Editing a nanobody against a stress-response A/B barrel domain-containing protein

The target was a stress-response A/B barrel domain-containing protein from the Terrabacteria group.

Target sequence: MLRHVVMFGWKPEVPAEKVREIEDAFRALPARIPQVAAFEWGTDVSVQGFSRGFTHCFVVSFASEADRDGYQAHPDHQAFIALSRPNVAQLLTFDYFTTT

Starting nanobody, numbered sequentially along the chain: QVQLVESGGGLVQAGGSLRLSCAASGLISSIVGTGWFRQAPGKEREFVAAIDLDGRIEYADSVKGRFTISRDNSKNTQYLQMNSLKPEDTAVYYCAAKTVSRGPRGYYEYYWGQGTQVTVSS

Folding the sequences together gives this model.
Amino acid sequence: MLRHVVMFGWKPEVPAEKVREIEDAFRALPARIPQVAAFEWGTDVSVQGFSRGFTHCFVVSFASEADRDGYQAHPDHQAFIALSRPNVAQLLTFDYFTTT
Amino acid sequence: QVQLVESGGGLVQAGGSLRLSCAASGLISSIVGTGWFRQAPGKEREFVAAIDLDGRIEYADSVKGRFTISRDNSKNTQYLQMNSLKPEDTAVYYCAAKTVSRGPRGYYEYYWGQGTQVTVSS
Repeated sequence: MLRHVVMFGWKPEVPAEKVREIEDAFRALPARIPQVAAFEWGTDVSVQGFSRGFTHCFVVSFASEADRDGYQAHPDHQAFIALSRPNVAQLLTFDYFTTT
Repeated sequence: QVQLVESGGGLVQAGGSLRLSCAASGLISSIVGTGWFRQAPGKEREFVAAIDLDGRIEYADSVKGRFTISRDNSKNTQYLQMNSLKPEDTAVYYCAAKTVSRGPRGYYEYYWGQGTQVTVSS
């Protein structure tokens, strides 16, 4: 499995309603984009204070790099980027292969 | 959880046809889409075709116009009609069902069949 980890920190002016809209849009992608092999997400509940302004983490999994590339090119993903990107103050992505 | 059983694989001459079937059982209400992936020797598993709950269909570019996915919801079965087969279509074909757990955040994952071998001879 290829894990594509995406973390967001939002601009301070972004209202909670807009954040919920973006959450809902991301959650809709797995059912519409067949290359997505697994999907989970959550918001930060860490207690040590090292989150660095990131509040959201999404883990999108793929069977292959080709399927990840197909996901990134998918029109529904492009629409999601157009919705989310103007509201993001910080973005982290991290891709790795699982050993299992 | 969901169990998937493929059938219909085999050996066929180039230009021939095969129809794969995949029967699903278990927690059917959790399925939000079904499809087919394939894995050729020495390659990663790759997307072939899928159909979601709304009937929206997608194909990999390499199979468009040759393969047709369909489903029969009364039998919890999906099909892949493979026409104009080429030697490069030789692979193990996996049925896949994407499920969602109903928690407040939703968790999606594919369940996979054990695979069926398709061999296309030149």

All structures and binding effects described here were predicted by a model, not measured in experiments.

The first step made the edit A50L in the binder's CDR2, where alanine rested against target loop residue P34. By the score, the variant was far inferior to the starting design, which remained the reference, the best design so far. No reliable complex was predicted, possibly because leucine needed more room than the proline left.

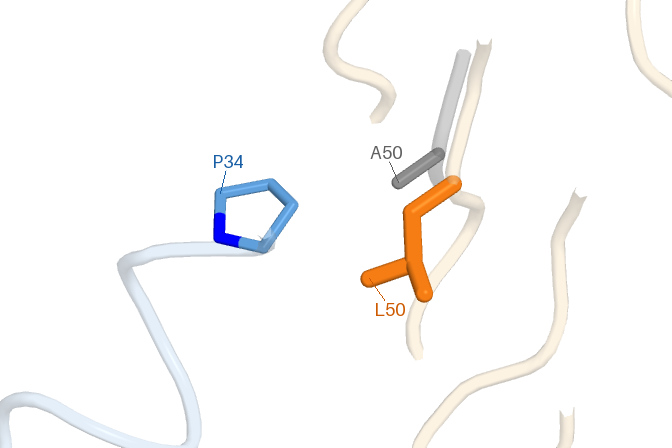
A50L beside target P34, with the old side chain gray, the new one orange and target residues blue. Dashes in these pictures mark polar contacts in a single prediction; the text follows the consensus of the predictions, so the two can differ.

Step 2 combined E58S + R105H + Y108E. In CDR2, E58 touched target P34 and hydrogen-bonded to H74. In CDR3, R105 lay against target W41 and G42 and bonded to R27, W41 and T43, while Y108 covered target P30, A31 and F39 and paired backbones with F39. The result was far inferior, with no dependable binding mode. Burying a charge on that nonpolar patch could have been costly, but any of the edits might have been responsible.

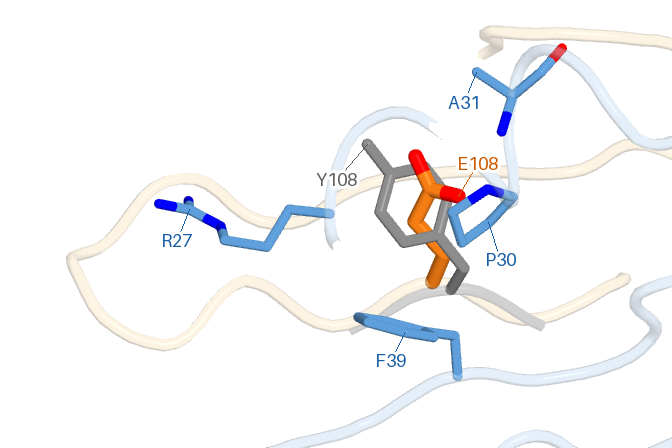
Y108E with target R27, P30, A31 and F39.

Step 3 tried Y108R + E109D, replacing the same tyrosine and a neighbor that only grazed target A37 and A38. The score put this pair far below the reference, and its placement was uncertain. Arginine plausibly suited the nonpolar patch no better than glutamate, although E109D could have contributed.

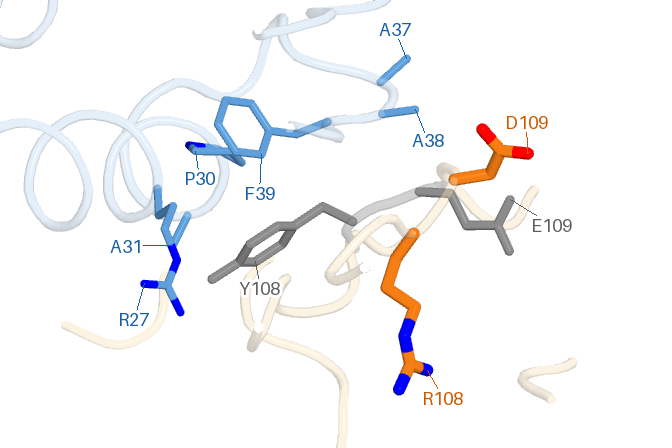
Y108R + E109D near target R27, P30, A31 and A37 to F39.

Step 4 introduced Y108W + Y110R. Y110, also in CDR3, packed against target strand residue A37, paired backbones with it and hydrogen-bonded to the backbone of P34. This variant was also far inferior and could not be placed reliably. Keeping an aromatic ring at 108 was not enough, whether because tryptophan was too bulky or because arginine fitted poorly at 110.

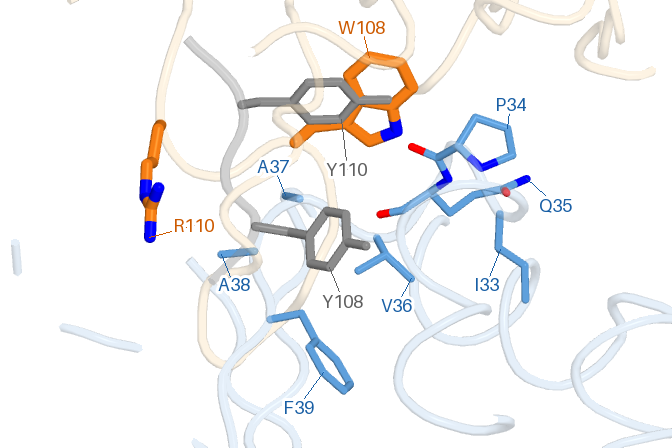
Y108W + Y110R laid onto the reference pose, with target I33 to F39.

Step 5 was R56K in CDR2. The arginine formed a salt bridge with target D76 but sat near the like charge of R32. Lysine proved inferior by the score. It kept the salt bridge and was no longer close to R32, so the contacts did not explain the decline.

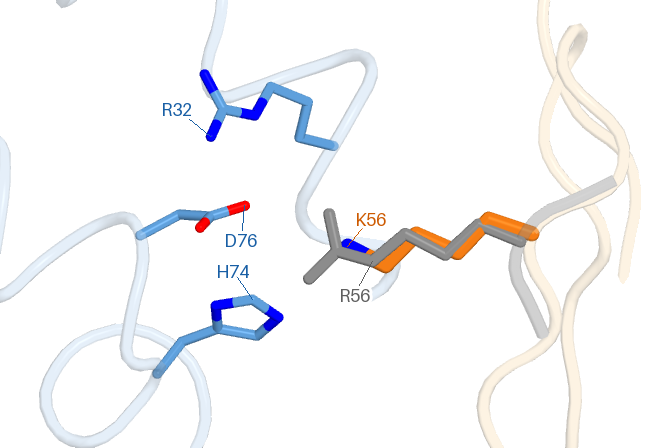
R56K with target R32, H74 and D76.

Step 6 applied T34V + T99G + G106T. Neither T34 in CDR1 nor T99 in CDR3 had a lasting target contact, and G106 merely brushed target F39 and W41. The combination was superior by the score and became the reference. T106 now hydrogen-bonded to target helix residue R27, and Y108 gained a bond to that residue's backbone. Meanwhile, the binder's backbone lost bonds from P104 to R27 and from R105 to R27 and W41. The rearranged grip on R27 may have helped, but V34 and G99, though still making no steady contact, could have mattered through loop shape.

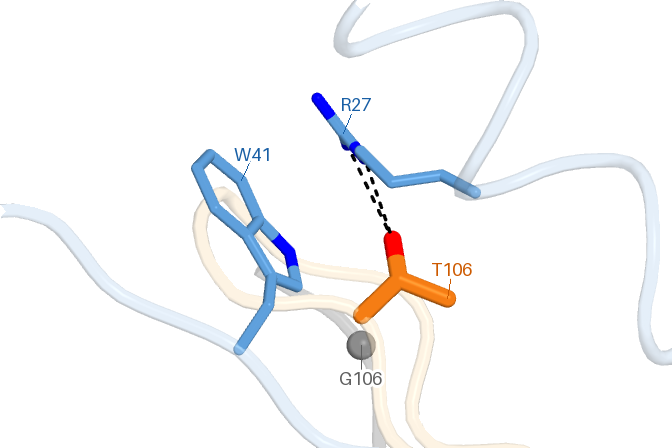
G106T with target R27 and W41.

Step 7 made E58Q, changing the glutamate that contacted target P34 and H74. Glutamine was superior and was carried forward. It retained both contacts and added a hydrogen bond to the backbone of target R32. The likely reason was that an amide can donate a hydrogen bond to a backbone carbonyl, which a charged carboxylate cannot, while offering the same reach.

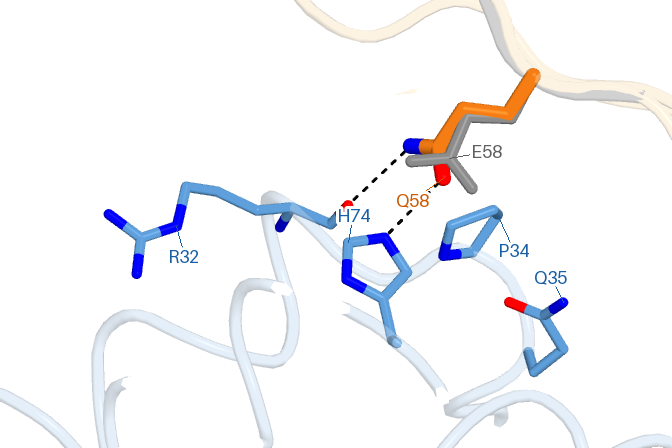
E58Q with target R32, P34, Q35 and H74.

Step 8 paired I28T + E109A. I28 in CDR1 had no consistent target contact, and E109 skimmed target A37 and A38. The score rated the pair superior, making it the new reference. Neither residue gained a contact, and a backbone bond from binder G103 to target R27 disappeared, so the contacts left the gain unexplained.

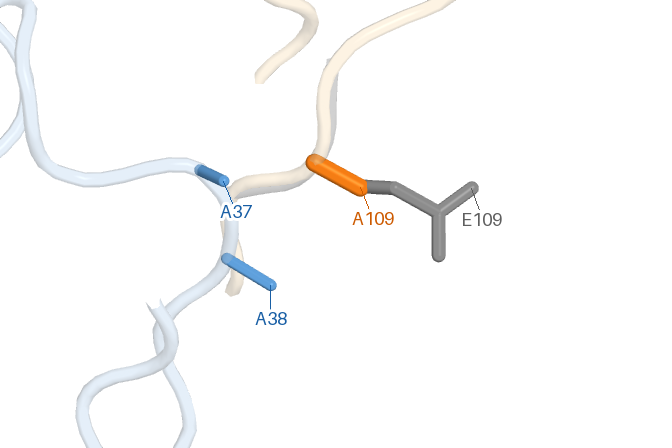
E109A beside target A37 and A38.

Step 9 tested Y108E + Y110K. These tyrosines held the target's helix and strand, Y108 at R27, P30, A31 and F39, and Y110 at P34 and A37. The variant came out far inferior, without a trustworthy complex. Flexible, charged side chains probably could not replace the packing of two rings.

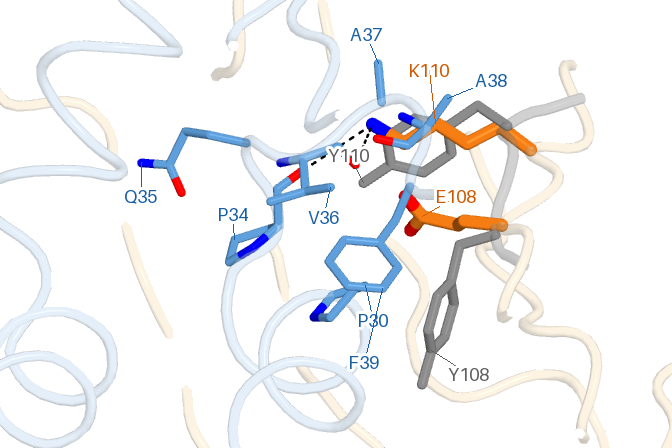
Y108E + Y110K with target P30 and P34 to F39.

Step 10 combined R56Y + R105M. R56 supplied the salt bridge to target D76, while R105 lay along target W41 and G42 and bonded to T43. By the score, the pair was inferior. Y56 only grazed R32, and M105 kept the packing but lost the T43 bond. Each edit removed a polar interaction, so either could have caused the drop.

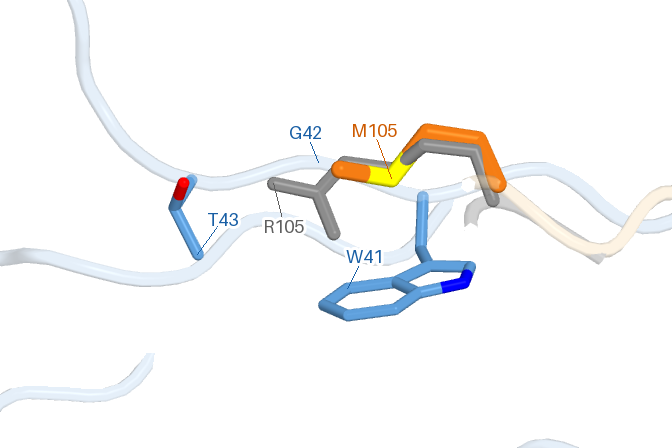
R105M with target W41, G42 and T43.

Step 11 made Y110S alone, removing the ring that packed on target A37 and reached the P34 backbone. Serine was inferior to the reference. Backbone pairing with A37 survived, and the serine hydroxyl added a bond to that backbone, but the packing and the P34 bond were gone. A short polar group apparently could not substitute for a hydroxyl held out on a ring.

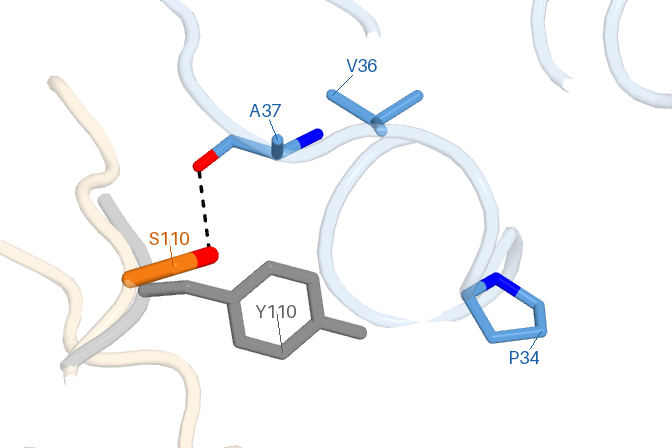
Y110S with target P34, V36 and A37.

Step 12 tried Q58N + Y107W. Q58 bonded to target R32 and H74 and touched P34, while Y107 in CDR3 now packed only against target E40. The score judged the pair far inferior. W107 still met E40, but N58 kept only the P34 contact. Asparagine, one carbon shorter, probably could not reach its partners, although a cost from tryptophan was not excluded.

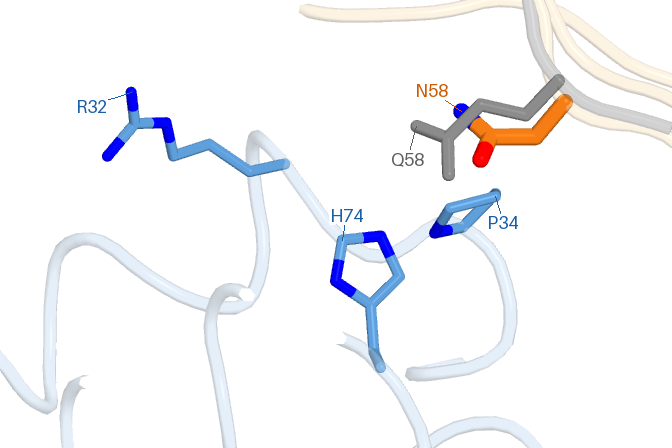
Q58N with target R32, P34 and H74.

Step 13 placed three valines, A50V + R105V + Y110V, at positions touching target P34, W41 to T43, and P34 and A37, respectively. This design was far inferior, and no convincing complex emerged. Valine may have been too large at 50, as leucine seemed to be, and too short and nonpolar at the other two sites.

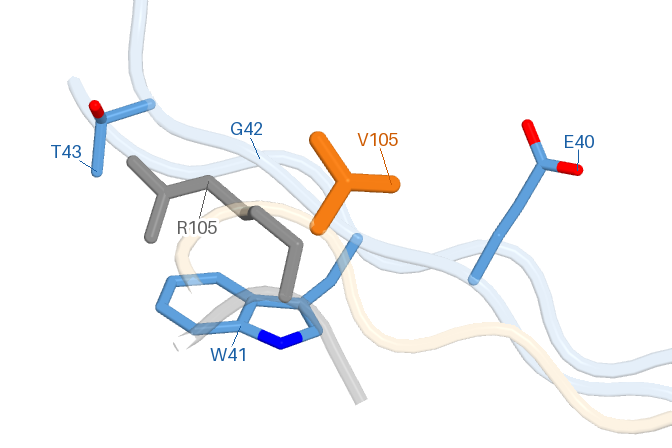
R105V with target E40 to T43.

Step 14 introduced R105S + A109S + Y110F, changing the arginine along target W41 to T43, the alanine near A37 and A38, and the tyrosine bonded to P34 and A37. The outcome was far inferior by the score. S105 only brushed R27, S109 made no steady contact, and F110 packed along V36 to F39 without either hydrogen bond. Binder Y107 also lost target E40, and Y108 lost its backbone pairing with F39. CDR3 seemed to have slipped along the strand, and the new nonpolar contacts did not compensate.

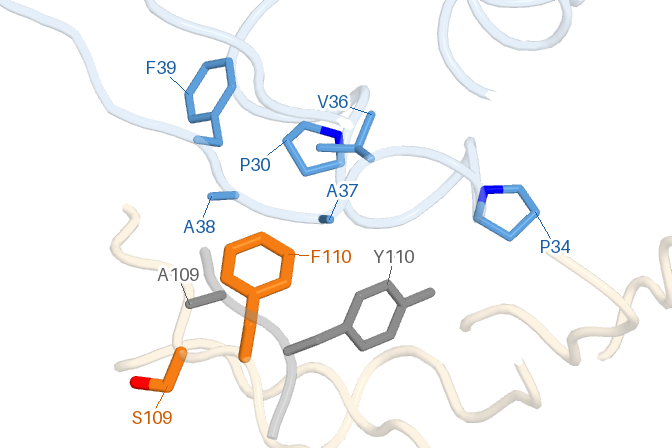
Y110F + A109S with target P30, P34 and V36 to F39.

Step 15 applied R105T + T106W + Y110I. The old residues held target W41 to T43, R27, and P34 and A37, respectively. The variant ranked far inferior, with no credible placement on the target. Disturbing three CDR3 anchors together was probably too much, but their effects could not be separated.

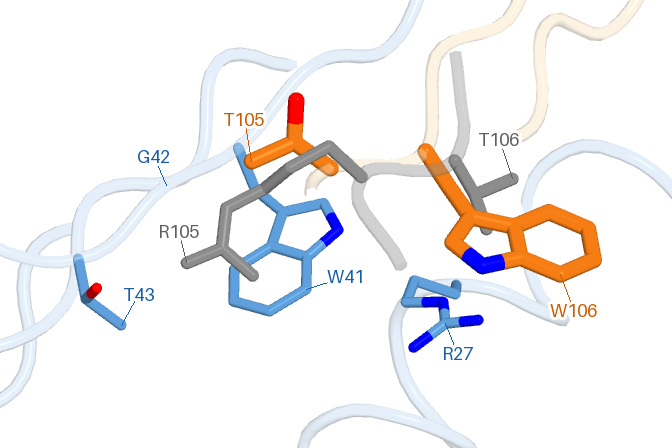
T106W + R105T with target R27 and W41 to T43.

Step 16 made Y107D, replacing the ring that lay against target E40. Aspartate was inferior by the score. It only skimmed target F39 to W41, while binder R105 lost its G42 contact and Y108 its bond to R27. Lost packing and an acid placed near E40 may both have unsettled the loop.

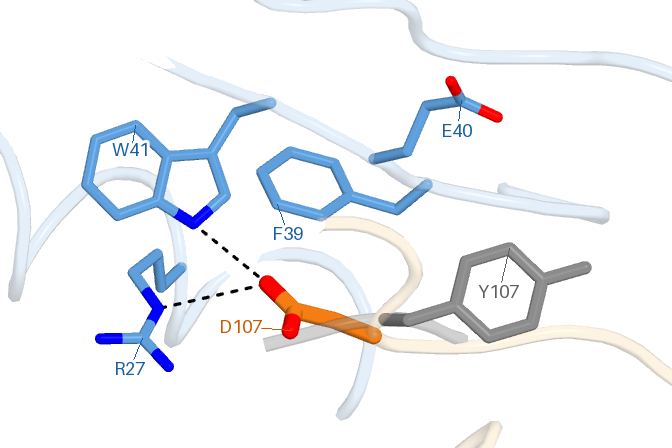
Y107D with target R27, F39, E40 and W41.

The best design was the reference from step 8, carrying I28T + T34V + E58Q + T99G + G106T + E109A. It was far superior to the start by the score, and its interface was predicted with confidence.

Final sequence: QVQLVESGGGLVQAGGSLRLSCAASGLTSSIVGVGWFRQAPGKEREFVAAIDLDGRIQYADSVKGRFTISRDNSKNTQYLQMNSLKPEDTAVYYCAAKGVSRGPRTYYAYYWGQGTQVTVSS

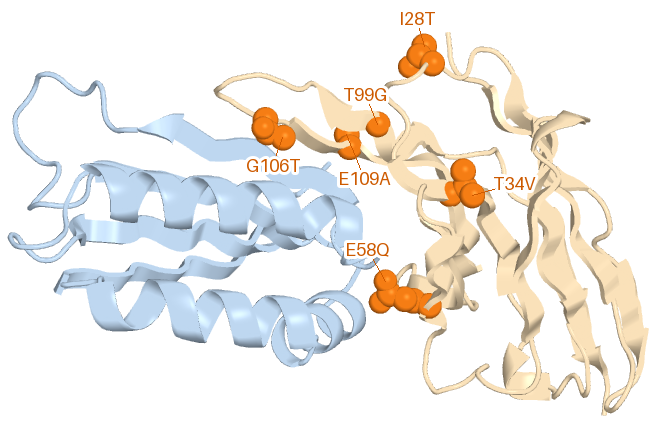
The final complex, with the target pale blue, the binder pale orange and side chains that differ from the start as orange spheres.

For this target, the predictions favored a CDR3 laid along strand A37 to T43 and against the helix at R27 to A31. They favored tyrosine at binder 110 for packing and hydrogen bonding, and at 107 over a small acid. Y108 and R105 also appeared worth keeping, though neither was replaced alone, and T106 belonged to a favorable combination. Binder K98, bonded to the backbone of target P30, I33 and V36, went untested, as did the framework contacts around target A63 to D67.

In CDR2, the predictions favored a small residue at 50 against target P34, arginine at 56 facing D76, and glutamine at 58 to reach both R32 and H74. They disfavored extra bulk at 50 and combinations that shortened 58, put charges in place of Y108 or Y110, or replaced several CDR3 anchors at once.